Client: The target is a dTDP-4-dehydrorhamnose 3,5-epimerase related protein from Fusobacteriaceae.

Target sequence: MEKFVLEKELAKDLKLIKMTSFKDMRGEYIKSYSYRDLSSLGIDTKFLEDNYLISKKGSIRGLHYQRDNPEAKLIRCLEGSIMDIVVDLRKDSDTYKKVFKIRLSRGDDLLFSIPDGFAHGFISLTDSTVLYKSSNYYYPKDQYGVSIFSSEIGLDKILEEENIENVIVTEKDKSHAKIRDI

Starting minibinder: GDPFIEQTASNVSSKNDDDLIDFLKRIRERRRRAKEEAKKKGEKAKGRSYFIIILDDDDDDEYLILRIPPNTDDSTIQDEADDRIIEWLESQ

The two are predicted to dock like this:
């Protein structure tokens, strides 16, 4: 049985992957990363960092990207739910400036593979724990962003549909450029 | 202080950009439409509270909160809050 199955390719190299979970009376087991298995799906990226973060419902992070030190990422939600949001910044891409939104939740067994050249962020739909891998280190002088408040993203609709009353954002993430102004 | 706008210091992230203002205007319009739909059905519109909490990048203890309280009547206080917050941000 395959431990990782390509579920959908949303844009070139933007992939949603289904992980296989094995359940018994002790709980469940999921292989959440295997270089060999993911390479067979075309994800042979060298990931250099793992990060996890614990976020309150309504917390916003991003959208972020690094320019000179680009990052590919693997995203999964370990607890709760998030709306993961990416914007294609690859100028020669057929999906340049398009927005992709993916709900990631505990129990869906989804792994979201984001290549270089996307801005990435999320809003926590519940209290949540997110684990992600990055193909590069954090470079403070190479941090750029895209405003999650851009109308193309539809954050207002997300807040209403997901019954989110409290939004928490940093000044930096409030102040990024709109998609249309990139 | 102000019932709709709370900040811990005058220099906390009061400098707004057009994106947040545009977003709040979309929220205001969505809320207006919802009130009109409730009125067509002969129902009282009950609006949700909204809090937008903006954290200072350099000081974890400093913040700006934009508050739209819940409305238990015909949603007049929420219209007032929406307008007041947008006008305040535009004046910064």
């Amino acid at each position: 049985m395959e431990k990782f199955v390509l579920e959908k390719e949303l844009a070139k190299d933007l992939k949603l992957i289904k992980m296989t979970s094995f359940k018994d009376m002790r709980g469940e087991y999921i292989k959440s990363y295997s270089y060999r298995d993911l390479s067979s799906l075309g994800i042979d990226t060298k990931f250099l960092e793992d990060n996890y973060l614990i976020s309150k419902k309504g917390s916003i992070r991003g959208l972020h990207y690094q320019r000179d030190n680009p990052e590919a990422k693997l995203i999964r939600c370990l607890e709760g739910s998030i709306m993961d949001i990416v914007v294609d910044l690859r100028k020669d891409s057929d999906t340049y400036k398009k927005v992709f939104k993916i709900r990631l939740s505990r129990g869906d067994d989804l792994l979201f593979s984001i290549p270089d050249g996307f801005a990435h962020g999320f809003i926590s739909l519940t209290d949540s724990t997110v684990l992600y891998k990055s193909s590069n280190y954090y470079y403070p002088k190479d941090q750029y962003g895209v405003s999650i408040f851009s109308s193309e993203i539809g954050l207002d609709k997300i807040l209403e549909e997901e019954n989110i009353e409290n939004v928490i954002v940093t000044e930096k993430d409030k102040s990024h450029a709109k998609i249309r102004d990139i | 202080g102000d019932p709709f706008i709370e900040q811990t210091a005058s220099n906390v992230s009061s400098k707004n950009d057009d994106d947040l203002i545009d977003f709040l205007k979309r929220i205001r319009e969505r809320r207006r439409r919802a009130k009109e739909e409730a009125k067509k059905k002969g129902e009282k519109a009950k609006g949700r509270s909204y809090f937008i909490i903006i954290l200072d990048d350099d000081d974890d203890d400093e913040y700006l909160i934009l508050r739209i309280p819940p409305n238990t009547d015909d949603s007049t206080i929420q219209d007032e809050a929406d307008d007041r917050i947008i006008e305040w941000l535009e004046s910064q």

Consultant: All structures and binding effects here are computed predictions, which only experiments could confirm.

Client: How does Y50L affect recognition? The binder's strand residue Y50 rests against target L159.

Consultant: Predicted recognition suffers, so the starting design stays. Leucine touches target L159 and E165, and new contacts appear elsewhere, but hydrogen bonds to target S147 and N163 disappear. Those losses may outweigh the gains.

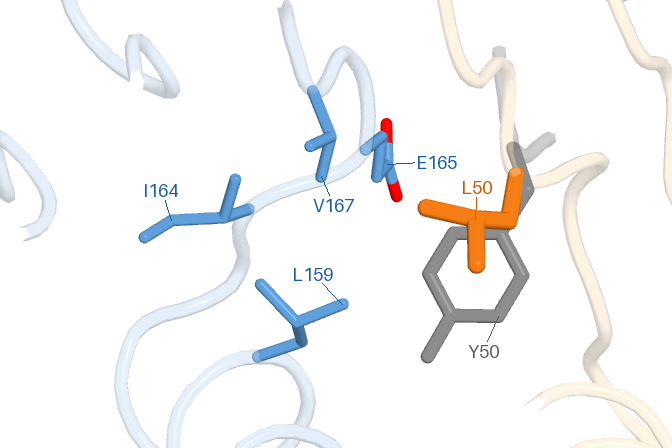
Y50L beside target L159, I164, E165 and V167, with the old side chain gray, the new one orange and target residues blue. Throughout, dashed lines are the polar contacts of just the one model drawn; some don't hold up in repeat predictions, and the text doesn't count them.

Client: Does binding rise after F51N? This strand phenylalanine lies against target N166.

Consultant: Yes, predicted binding rises sharply, making this variant the best design so far. Asparagine keeps the backbone pairing with target E165 and V167 and adds a hydrogen bond to N166. An amide probably suits that polar neighbour better than a ring does.

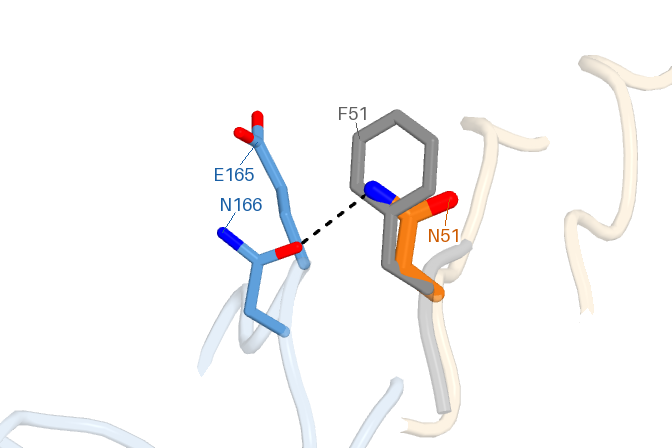
F51N beside target E165 and N166.

Client: Does D19W undermine the best design so far? This first-helix aspartate hydrogen-bonds to target S147 and the K178 backbone, and forms a salt bridge with that lysine.

Consultant: Yes, severely, in the predictions, so the edit is dropped. No reliable bound arrangement emerges. Tryptophan may simply be too bulky here.

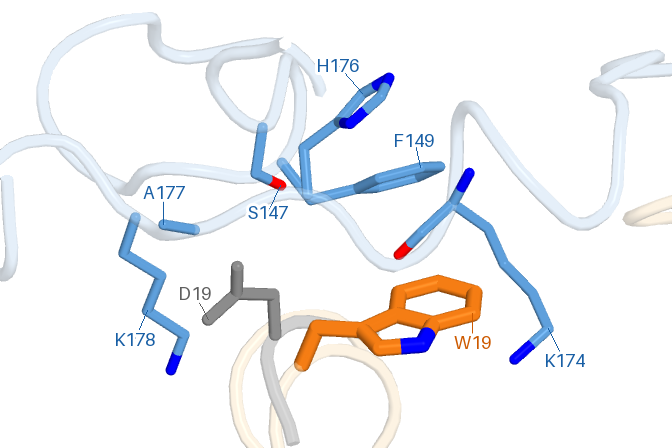
D19W near target S147, F149 and K178.

Client: What does D17N do to recognition? The binder's D17, in the same helix, forms a salt bridge with target K174.

Consultant: Predicted recognition looks essentially the same, so aspartate stays. Asparagine hydrogen-bonds to target K174, while the binder's K15 backbone gains bonds to target K174 and S175, perhaps offsetting the lost charge pair.

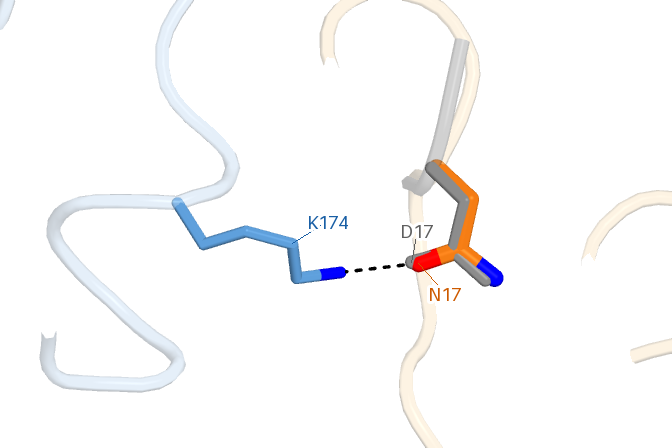
D17N beside target K174.

Client: Does binding rise after I27Q/I54E/D57N? The binder's helix residue I27 grazes target D156, its strand residue I54 meets target E171 and K174, and its loop residue D57 touches target E171 and bonds to the K172 backbone.

Consultant: No, predicted binding falls steeply, with no dependable placement on the target, and the variant is discarded. A glutamate beside target E171 could be repelled, but no single edit can be blamed.

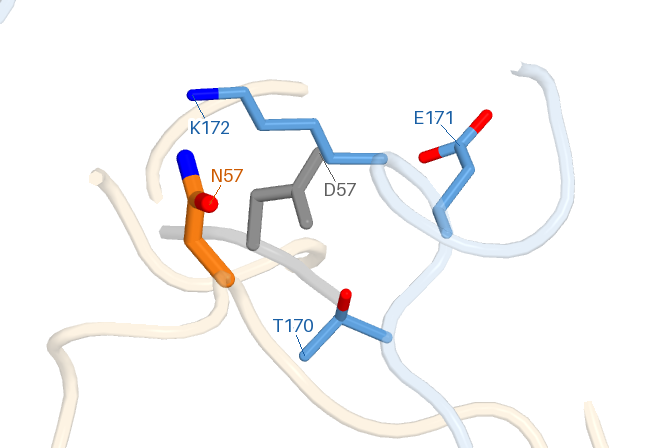
D57N, one of the combined edits, near target T170, E171 and K172.

Client: Does R30N undermine the best design so far? This helix arginine forms salt bridges with target D156 and E160.

Consultant: No, it is predicted to keep pace, though it is not adopted. Asparagine hydrogen-bonds to target D156, and the salt bridges seem dispensable.

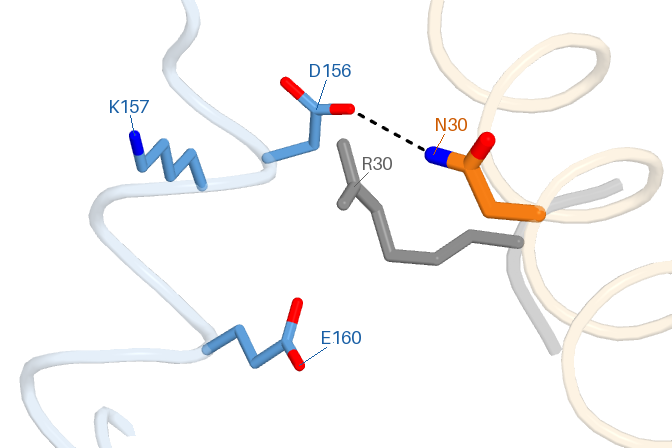
R30N near target D156, K157 and E160.

Client: How does recognition respond if R30K replaces that same bridging arginine?

Consultant: It looks essentially unchanged in the predictions, so arginine remains. Lysine keeps the bridge to target D156, and binder R48 gains a bond to the target's I164 backbone. Reaching target E160 again appears optional.

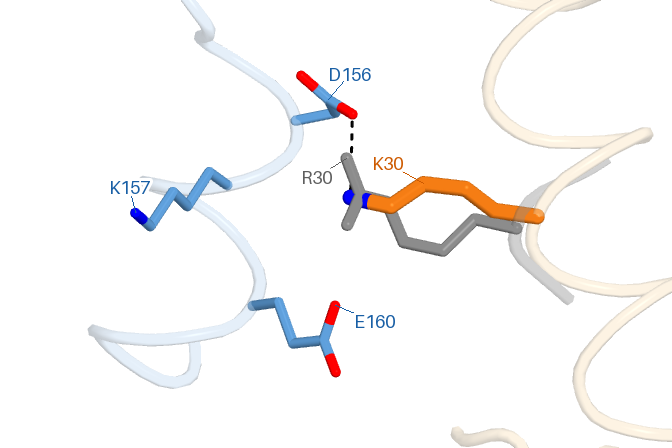
R30K near target D156, K157 and E160.

Client: With F51N in place, does binding rise after Y50L? The tyrosine now touches target L159 and I164.

Consultant: Yes, predicted binding rises, and the edit is kept. Leucine touches only target L159, so the contacts don't explain the gain. Since this edit hurt before F51N, its value apparently depends on its neighbour.

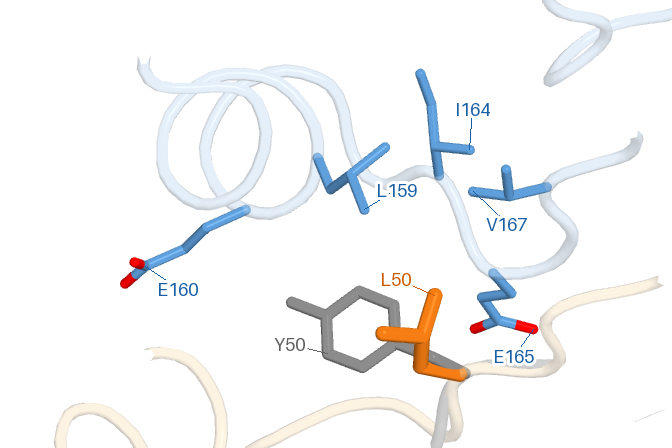
Y50L near target L159, E160, I164, E165 and V167.

Client: Does N16L/D19Y/I27H undermine the best design so far? The binder's loop residue N16 bonds to the target's S175 backbone, its D19 holds target S147 and K178, and its I27 touches target D156.

Consultant: Yes, predicted binding weakens, so none is kept. Leucine and histidine make no lasting contact, while tyrosine lies across target S147 and S175 through K178 without aspartate's polar bonds. Binder D56 and D57 also sit near the like-charged target E171. Any of these could contribute.

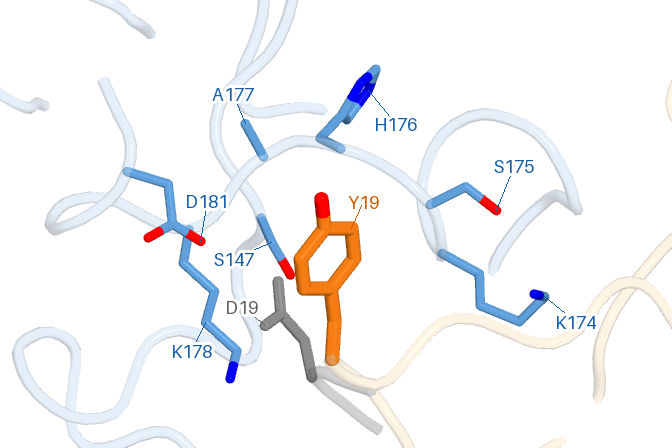
D19Y, one of the combined edits, near target S147, S175, H176, A177 and K178.

Client: Can you explain the effect of L20K on recognition? This helix leucine nestles against target F149 and K174.

Consultant: Predicted recognition suffers greatly, with no convincing complex, so leucine stays. Lysine probably puts a charge into a hydrophobic contact, close to the target's own positive K174.

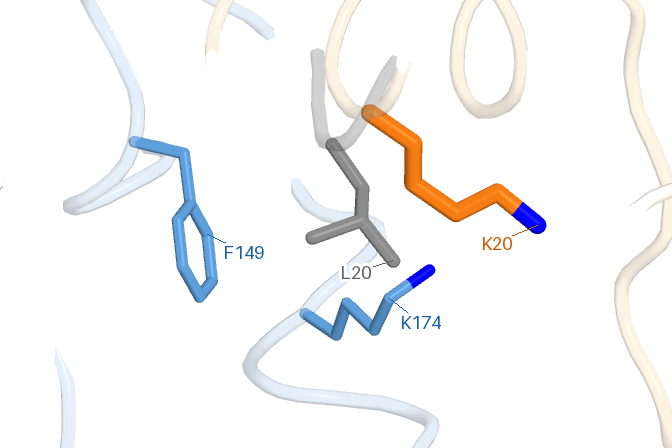
L20K beside target F149 and K174.

Client: Does binding rise after D19A? The aspartate still has its hydrogen bonds and salt bridge at target S147 and K178.

Consultant: Yes, modelled binding rises, and the edit carries forward. Alanine merely touches target K178. Aspartate's bonds may not repay the cost of shedding its water, and a small replacement may fit where tryptophan cannot.

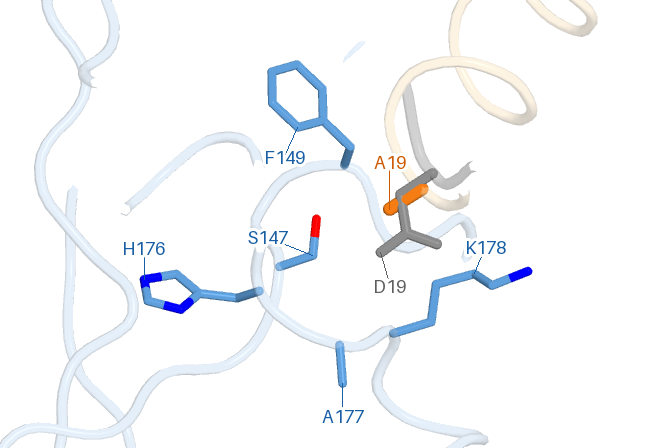
D19A near target S147, F149 and K178.

Client: Does S13G undermine the best design so far? This loop serine only brushes target E171.

Consultant: No, it keeps pace in the predictions, and serine stays. Glycine's backbone bonds to target E171, and the binder's K15 and N16 backbones bond to target K174, without evident benefit.

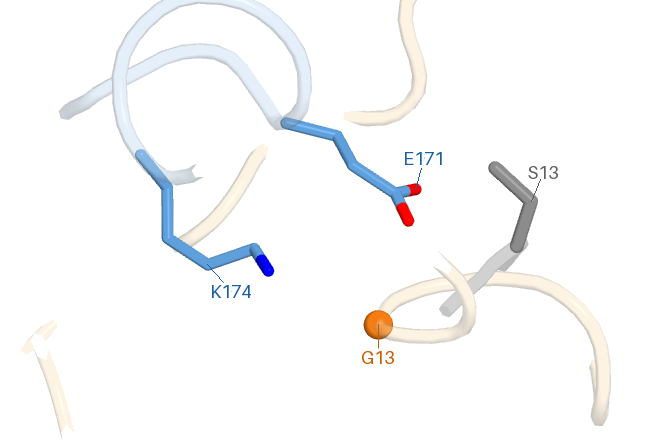
S13G near target E171 and K174, with the old binder laid onto the new pose.

Client: How does D17N affect recognition now that Y50L/D19A is in place? The aspartate still pairs with target K174.

Consultant: Predicted recognition is again about the same, and the edit is left out. A hydrogen bond to that lysine seems an adequate substitute for the salt bridge.

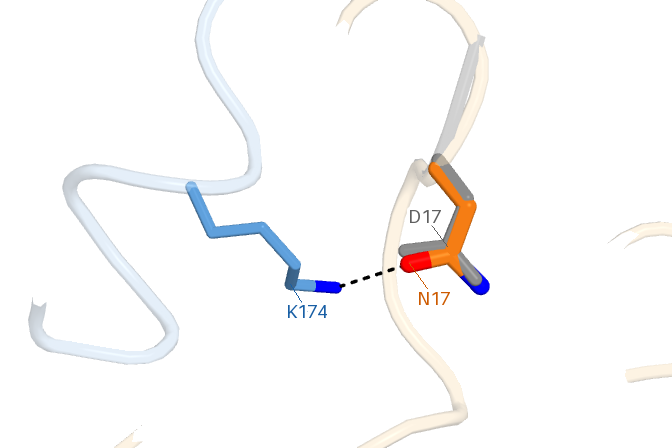
D17N next to target K174.

Client: Does binding rise after S13G/D17N/D82F? Binder S13 skims target E171, binder D17 pairs with target K174, and D82, in the binder's second helix, has no stable target contact.

Consultant: Yes, predicted binding rises, and all three are kept. The glycine and asparagine repeat their bonds to target E171 and K174, the loop backbone again engages K174, and binder F23 gains contact with target L159. The new phenylalanine makes no consistent contact. D82F is never tested alone, so the credit belongs to the combination.

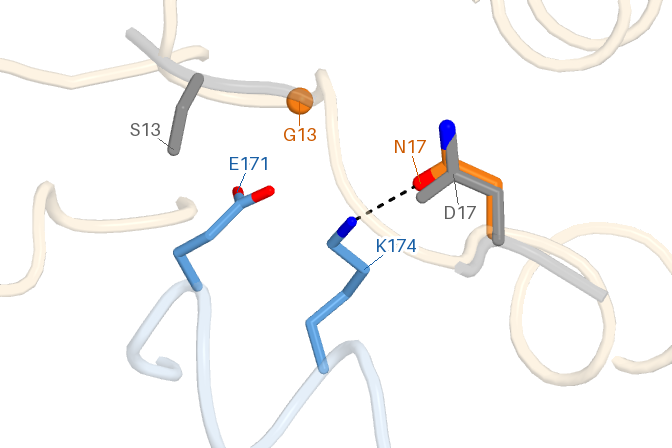
S13G and D17N beside target E171 and K174.

Client: Does I52V undermine the best design so far? This strand isoleucine just reaches target V167.

Consultant: No, it is predicted to keep pace, and isoleucine stays. Valine touches the same residue just as lightly, so the extra carbon probably matters little.

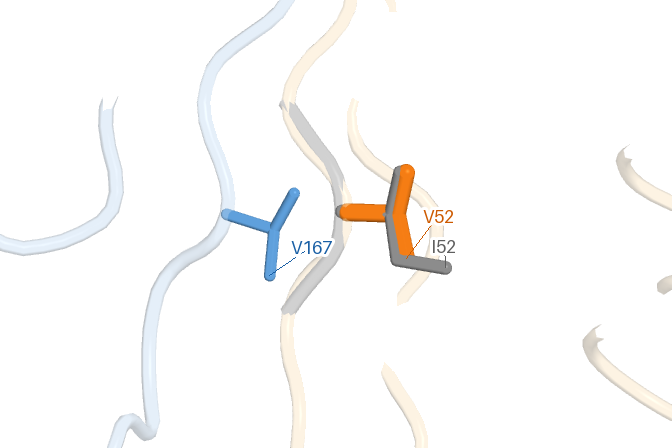
I52V beside target V167.

Client: Which variant ranks highest overall?

Consultant: The one carrying S13G/D17N/D19A/Y50L/F51N/D82F, predicted to bind far better than the start.

Its sequence: GDPFIEQTASNVGSKNNDALIDFLKRIRERRRRAKEEAKKKGEKAKGRSLNIIILDDDDDDEYLILRIPPNTDDSTIQDEAFDRIIEWLESQ

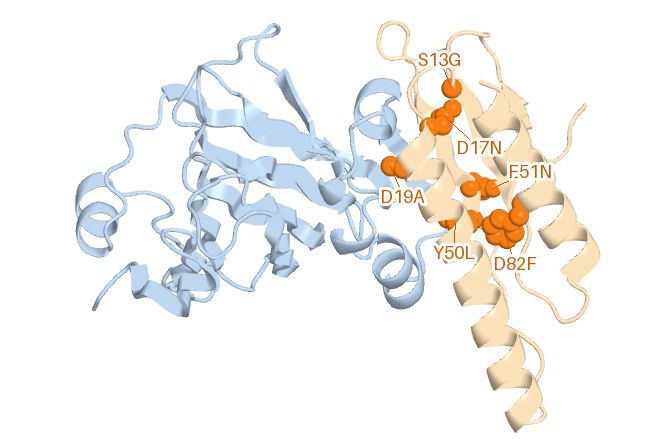
The whole final complex, with the target pale blue, the binder pale orange and side chains that differ from the start as orange spheres.

Client: What does this target want from a binder?

Consultant: The predictions favor a binder strand whose positions 51, 53 and 55 pair backbone to backbone with target E165, V167, V169 and E171. Asparagine suits binder position 51, facing target N166, and with it present, leucine suits position 50.

On the binder's first helix, they favor hydrophobic L20 and F23 against target F149, although F23 is never varied, and a small alanine at 19. Binder position 30 accepts arginine, lysine or asparagine, and 52 accepts isoleucine or valine. Binder G13 and N17 hydrogen-bond to target E171 and K174, but show a benefit only in the variant that combines them with D82F.

The predictions disfavor tryptophan at binder position 19 and lysine at 20. Keeping the binder's N16, I27, I54 and D57 is prudent, though that evidence comes only from combined edits.